The target is an S16 family serine protease from Streptomyces, possibly just one domain of it.

Target sequence: LFSRVNIDKLTPGDLTGGKFVAGTGTIDDAGKVGPIGGINMKLVGARDAGARYFLTPDDNCASAAADTPDGLTLVRVKTIEDATKSMEQIRTGKTAGLPSCSTG

Starting minibinder: MTVDFIQNPKNGIKLTADDGSYVRLMPDDDDDDDTVIIEIFKNGETRRFTQKVKPEENMKELFDLLLSELKALQ

The two are predicted to dock like this:
């Protein structure tokens, strides 16, 4: 008999939680998320498209944080697991403690 | 491989590669409550199929599936 506890995470209508999240990165076979070129242009494009959150490779954080568009929250990711954990937190509105690019 | 990611109500969850090919996971609105729609785009062609989601699967497993499908398009 299937366990039903995991079905609640995947129900139709709950995939996004009504949130708009964008992101980018290089992804290797081990699931590590690496930097890309032109991060600041991608941030602007994402904000202009309506994103409120941007999943940002850790190695891009310094450049991204130095010139972040208004209304966009940067979320630091190092791996696919980091990214998916943050996506779940955003989907459910539990955004306190999201990893940030700031040192603050 | 470089991947752009979008999650919003319109697109569901979508991964796009540099060549413009993408894979997208969207909710399935039929009465079968553990399926999703997988959409695959490559070279101007779009394919869609339903995927049964196992009870133990979670966001990471779905993302890994989409990533695997995108990698296969390359």
């Amino acid at each position: 008999l299937f366990s039903r506890v995991n079905i609640d995470k995947l129900t139709p209508g709950d995939l996004t939680g009504g949130k708009f999240v964008a992101g980018t990165g290089t992804i290797d076979d081990a699931g590590k998320v690496g930097p890309i070129g032109g991060i600041n242009m991608k941030l602007v494009g994402a904000r202009d498209a309506g994103a409120r959150y941007f999943l940002t490779p850790d190695d891009n954080c310094a450049s991204a944080a130095a010139d972040t568009p208004d209304g966009l929250t940067l979320v630091r990711v190092k791996t696919i697991e980091d990214a998916t954990k943050s996506m779940e937190q955003i989907r459910t509105g539990k955004t306190a403690g999201l990893p940030s690019c700031s040192t603050g | 491989m470089t991947v752009d990611f979008i999650q919003n109500p319109k697109n569901g969850i979508k991964l796009t590669a540099d060549d413009g090919s993408y894979v997208r996971l969207m909710p399935d609105d039929d009465d079968d409550d553990d399926t999703v729609i997988i959409e695959i785009f490559k070279n101007g062609e779009t394919r869609r199929f339903t995927q049964k989601v196992k009870p133990e699967e979670n966001m990471k497993e779905l993302f890994d599936l989409l990533l695997s499908e995108l990698k296969a398009l390359q």

Every structure and outcome here is a computed prediction, and none comes from a binding measurement.

## Design 1: M26R, P27S

Both changes fall in the binder's third strand, where Met26 grazes the target's Leu15 and Pro27 rests against its Pro12 and Leu15. Predicted affinity stays about the same, so the starting design remains the running best.

Arg26 and Ser27 only brush Leu15, and the binder's Val53 loses touch with the target's Leu10. These peripheral contacts seem to contribute little.

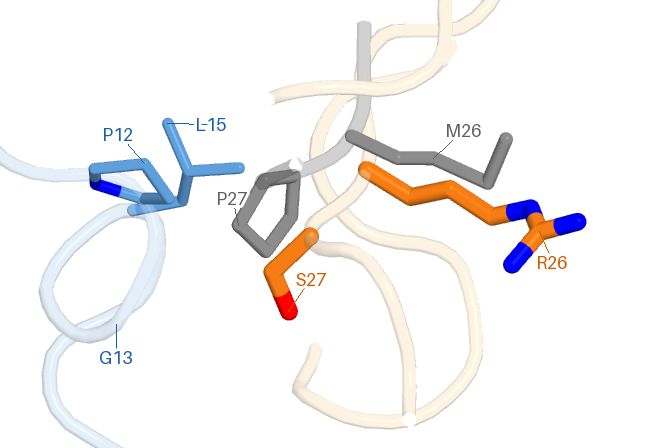
P27S and M26R near the target's Pro12, Gly13 and Leu15, with old side chains gray, new ones orange and target residues blue. Only one of the repeated predictions is pictured each time, with dashes for its possible hydrogen bonds; a bond that most other predictions lack is treated as absent in the text.

## Design 2: Q7L, V53I

Gln7, in the binder's first strand, lies against the target's Thr16 and makes a backbone hydrogen bond with its Val21. Val53, in a loop, touches the target's Leu10. The pair is expected to enhance affinity, and this becomes the running best.

Leu7 keeps the glutamine's contacts and also packs against Val21, while Ile53 still meets Leu10. A nonpolar side chain plausibly suits valine better than an amide does, though neither change is tested alone.

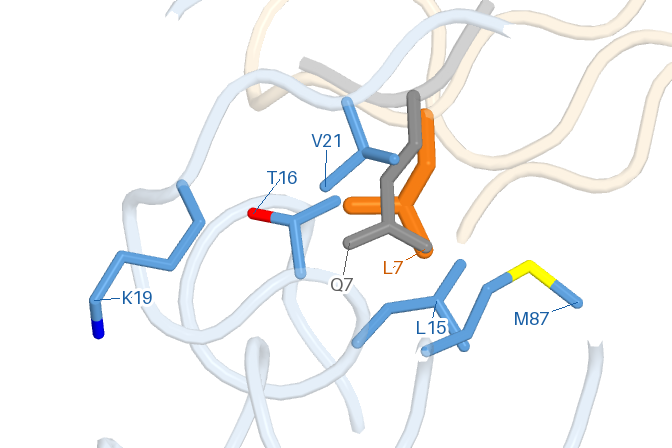
Q7L beside the target's Thr16, Val21 and Met87.

## Design 3: L62M

Leu62, on the binder's helix, barely reaches the target's Leu15. No real change in affinity is expected from methionine here, and design 2 stays the running best.

Met62 does settle against Leu15, probably thanks to its longer, flexible side chain, but that contact alone brings no evident gain.

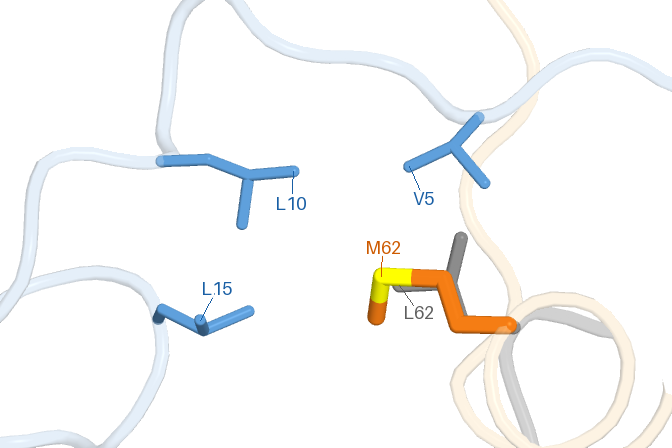
L62M with the target's Val5, Leu10 and Leu15.

## Design 4: L7Q, F63Y

The binder's Leu7 packs against the target's Thr16 and Val21, and its helix residue Phe63 lies on the target's Ile80, Thr84 and Met87. The result is expected to be a weaker binder and is set aside.

Gln7 gives up the Val21 packing, and Tyr63 no longer reaches Ile80. The binder's Leu67 picks up Ile80, but its Met59 leaves Thr84 and Met87. Both changes bring polar groups to largely nonpolar surfaces, so either could be responsible.

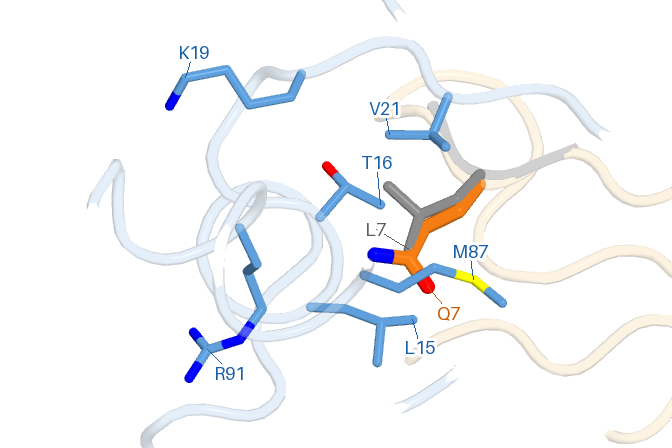
L7Q among the target's Thr16, Val21, Met87 and Arg91.

## Design 5: I13P

Ile13, in the binder's second strand, makes only glancing contact with the target's Leu15. Proline here is expected to reduce affinity, so design 2 holds its place.

Pro13 packs against Leu15, but the whole binder shifts, and its Leu25 moves from the target's Leu15 to Leu10. Proline lacks a backbone NH and fits poorly within strands, so it may distort the sheet that positions the binding residues.

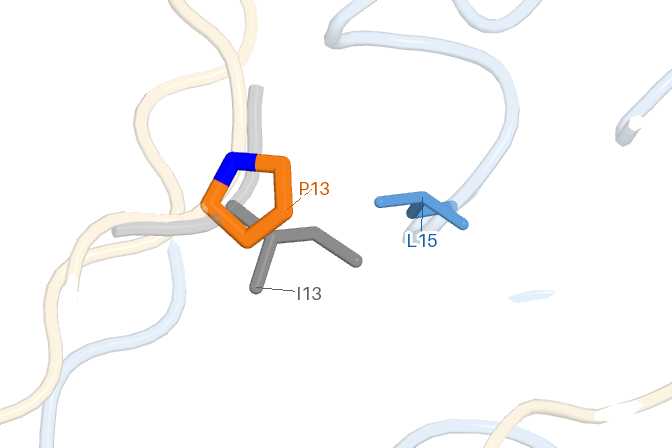
I13P next to the target's Leu15.

## Design 6: D4N, F5Y, I6Q, D32A

In the binder's first strand, Asp4 hydrogen bonds to the target's Thr24 and forms a salt bridge with its Lys42. Phe5 pairs with the backbone of the target's Gly23 and packs against it and Val21, Ala22, Leu55 and Met87. Ile6 skims the target's Phe20 and Val21, and the loop residue Asp32 has no steady partner. Together the changes are expected to give a weaker binder, and none is kept.

The strand slips by two residues: Tyr5 now pairs with the target's Gly25, and the binder's Val3 with Ile27. Asn4 loses the salt bridge, Gln6 makes only faint contacts, and Ala32 makes none. Losing the charge pair or adding a hydroxyl at a nonpolar site could each favor the slip.

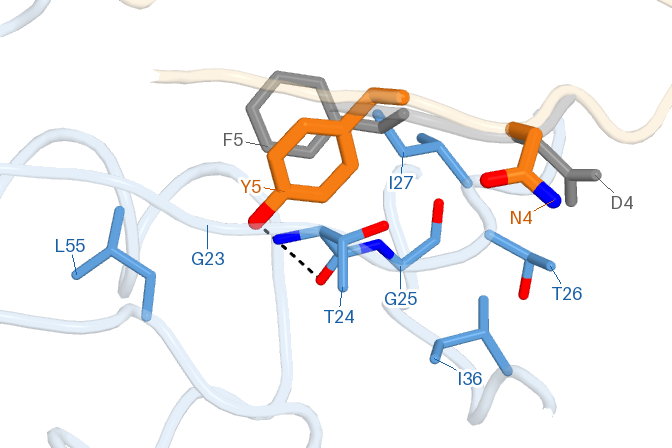
F5Y and D4N near the target's Gly23, Thr24, Gly25 and Ile27, with the old binder laid onto the new pose.

## Design 7: F5L

This time the binder's Phe5 changes alone, in its site among the target's Val21, Ala22, Gly23, Leu55 and Met87. Leucine is expected to enhance affinity, making this the running best.

Leu5 retains the Gly23 backbone bond and packs on Gly23, Leu55 and Met87. The Val21 and Ala22 contacts fade, as does a hydrogen bond from the binder's Val3 to the target's Thr24. The contacts therefore don't explain the gain; perhaps leucine fits more comfortably than an aromatic ring.

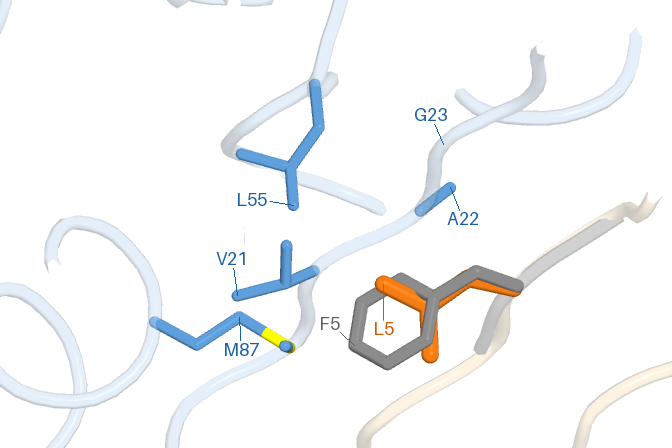
F5L amid the target's Val21, Ala22, Gly23, Leu55 and Met87.

## Design 8: M59N, K60N

Early in the binder's helix, Met59 leans on the target's Met87, and Lys60 on its Glu81 and Thr84. With asparagine at both positions, the design is expected to be a weaker binder than design 7, which stays the running best.

Asn59 loses Met87 and merely skims other residues, while Asn60 keeps only Thr84. Short polar side chains probably cannot cover the target's helix as the longer ones do.

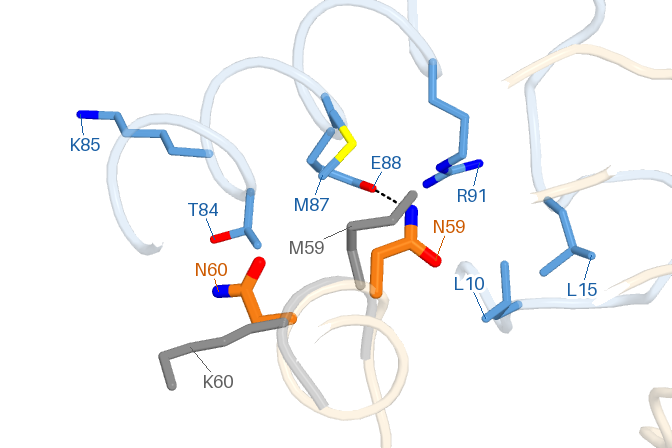
M59N and K60N facing the target's Thr84, Met87, Glu88 and Arg91.

## Design 9: E56R

Glu56 sits in a binder loop with no lasting target contact. Reversing its charge is expected to leave affinity essentially unchanged, and the change is not kept.

Arg56 finds no partner either, which likely explains the indifference.

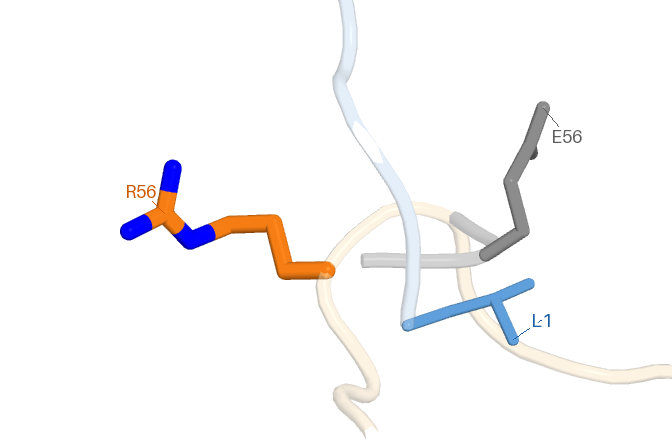
E56R and the target's Leu1, with the old binder laid onto the new pose.

## Design 10: I6Y, K60R

The binder's Ile6 packs against the target's Phe20, and Lys60 against the target's Glu81 and Thr84. These changes are expected to reduce affinity, so design 7 carries on.

Tyr6 leaves Phe20 for the target's Ala22 and Ala49, and Arg60 trades Glu81 for Ile80. Giving up Phe20 may be costly, but the two effects cannot be separated.

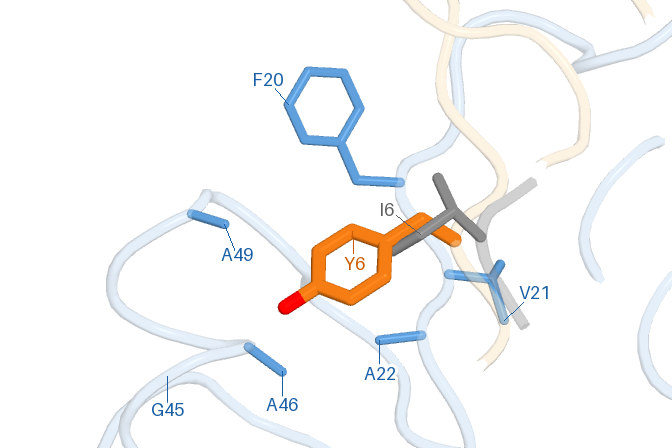
I6Y near the target's Phe20, Ala22 and Ala49.

## Design 11: K14V, D33P, L62M, F63M

Lys14, in the binder's second strand, has no steady target contact, and the loop residue Asp33 touches the target's Asp8. On the binder's helix, Leu62 grazes the target's Leu15, while Phe63 covers its Ile80, Thr84 and Met87. This combination is expected to be a stronger binder, and all four changes enter the running best.

Val14 and Pro33 stay clear of the target, Met62 packs on Leu15, and Met63 holds Thr84 and Met87. The binder's Leu5 gains the target's Val21 and Ala22, and its Val3 bonds to Thr24 again, although its Lys60 and Leu67 give up contacts.

L62M alone was neutral, so the other changes probably matter. Valine favors strands, Pro33 removes an acid from beside the target's Asp8, and a flexible Met63 may let the first strand seat better. None of these ideas is tested separately.

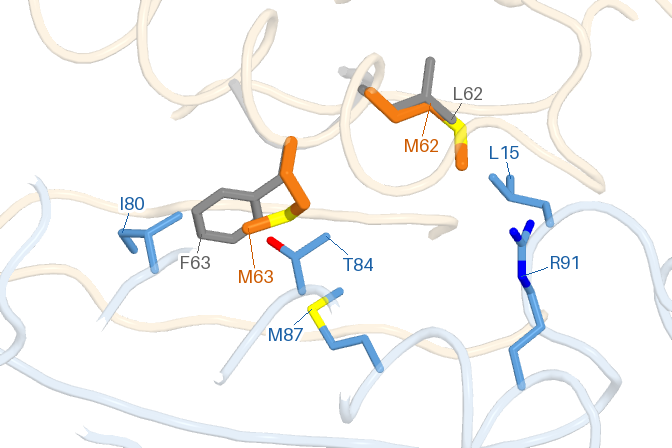
F63M and L62M with the target's Leu15, Ile80, Thr84 and Met87.

## Design 12: L7F, L25F, M63D, L67F

In the running best, Leu7 touches the target's Thr16, Val21 and Met87, and the third strand's Leu25 touches its Leu15. Met63 lies on the target's Thr84 and Met87, and Leu67, further along the helix, on Ile80. The changes are expected to reduce affinity sharply and are discarded.

Phe7 extends to the target's Arg91, Phe25 barely reaches Leu15, and Phe67 stays on Ile80. Asp63 forms a salt bridge with Arg91 but sits close to the target's negative Glu88, and the binder's Pro55 loses its backbone hydrogen bond to Arg91. Repulsion, a charge against Met87 and crowding by the rings could all contribute.

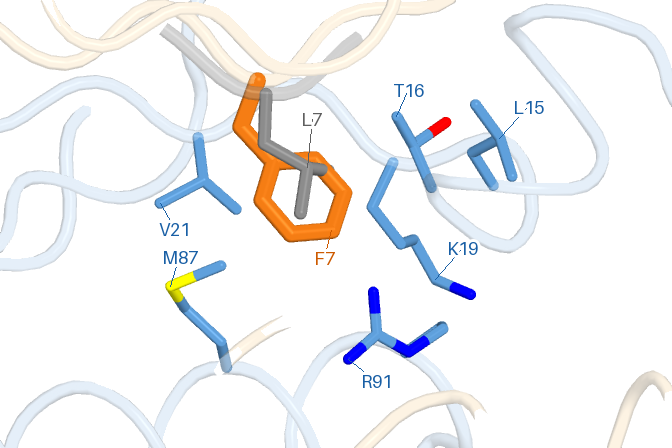
L7F beside the target's Thr16, Val21, Met87 and Arg91.

## Design 13: Q51E, N58A

Gln51, in the binder's fifth strand, has no steady target contact, and Asn58, just before the helix, brushes the target's Arg91. A much weaker binder is expected, leaving design 11 as the running best.

Glu51 remains out of contact, and Ala58 grazes the target's Leu15. Some packing appears elsewhere, but the binder's Leu5 loses the target's Val21 and Ala22, and its Ile6 loses Ala22. The direct contacts hardly explain so large a drop. Asparagine often caps the start of a helix, so the effect may be structural.

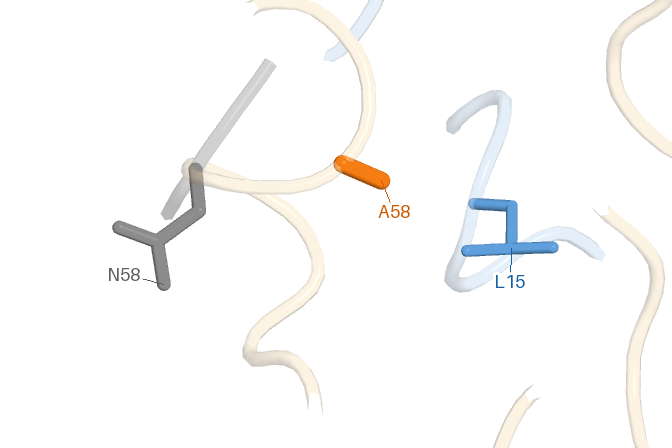
N58A and the target's Leu15, with the old binder laid onto the new pose.

## Design 14: L7I, N8S, P9F, I13L

The binder's Leu7 meets the target's Thr16, Val21 and Met87, and Asn8 meets its Phe20. The loop residue Pro9 rests on the target's Gly18, and Ile13 on its Leu15. This set is expected to reduce affinity greatly and is dropped.

The binder shifts. Ile7 loses Thr16, Ser8 stays on Phe20, Phe9 only skims the target's Asp14 and Lys19, and Leu13 loses contact altogether. The binder's Pro55 and Met59 also release the target's Arg91. Reshaping this turn and its flanking strands may disturb the whole binding face.

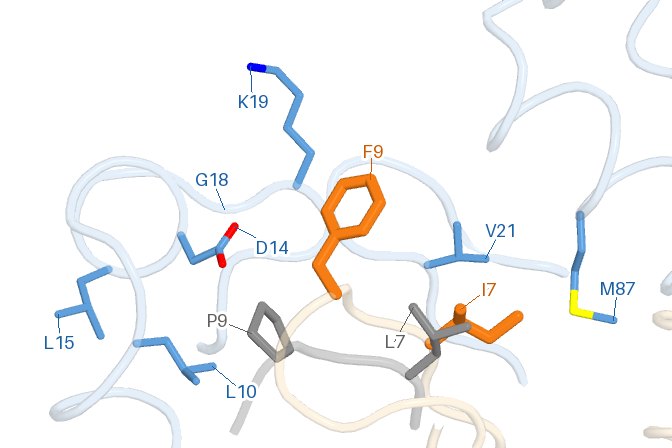
L7I and P9F near the target's Asp14, Gly18, Lys19, Val21 and Met87.

## Design 15: D31G

Asp31 belongs to an acidic binder loop and makes no stable contact with the target. Glycine is expected to make little difference to affinity, so the running best is unchanged.

Gly31 is equally uninvolved, consistent with a position outside the interface.

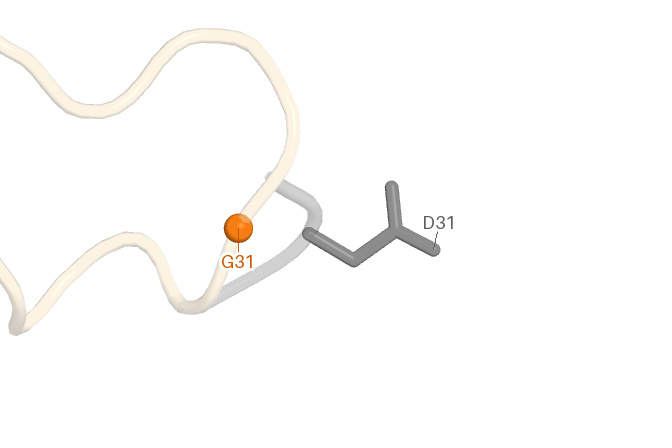
D31G, with no target residue close enough to be drawn.

## Design 16: I13L, N58A

The binder's Ile13 packs on the target's Leu15, and Asn58 lightly touches the target's Arg91. The design is expected to be a far weaker binder, and neither change is retained.

Leu13 leaves Leu15 and just grazes the target's Met87, while Ala58 has no steady contact. The binder's Pro55 and Met59 lose Arg91, and its Leu5 loses the target's Val21. Each change also appeared in another design with a large predicted loss, so both are suspect, though neither is isolated.

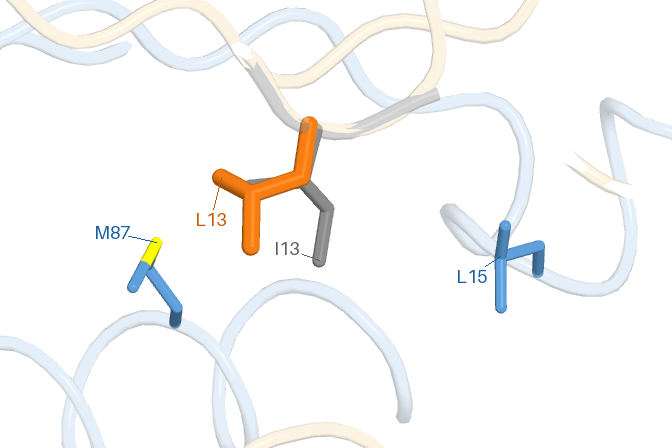
I13L with the target's Leu15 and Met87.

## The overall best

Design 11 is the overall best and is expected to be a much stronger binder than the start. It carries F5L, Q7L, K14V, D33P, V53I, L62M and F63M.

Final sequence: MTVDLILNPKNGIVLTADDGSYVRLMPDDDDDPDTVIIEIFKNGETRRFTQKIKPEENMKEMMDLLLSELKALQ

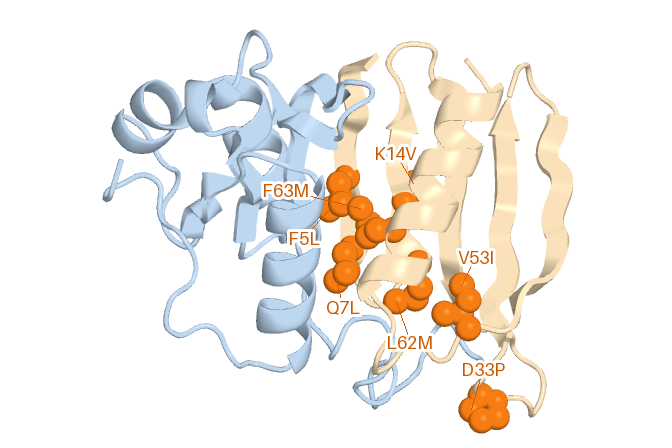
The final complex, with the target pale blue, the binder pale orange and side chains that differ from the start as orange spheres.

## What this target wants

The predictions favor a binder strand whose residues 1, 3, 5 and 7 pair with the backbone of the target's Ile27, Gly25, Gly23 and Val21. Leucine suits positions 5 and 7, against the target's Val21 and Met87, with the clearest evidence at 5. The best design also keeps Asp4 for the target's Lys42 and Thr24, and Ile6 for its Phe20.

On the binder's helix, the predictions favor flexible nonpolar side chains: Met59 and Met63 over the target's Thr84 and Met87, and Leu67 on its Ile80. Binder Lys71 adds a salt bridge to the target's Asp29, and the Pro55 backbone bonds to its Arg91. Binder Ile13, which covers the target's Leu15, and Asn58 look worth preserving, while positions 31 and 56 tolerate the changes tried.

Avoid proline at binder position 13. Tyrosine at 5 or 6, phenylalanine at 7 and polar residues at 59 or 63 also call for caution, though they appear only alongside other changes in designs predicted to bind more weakly.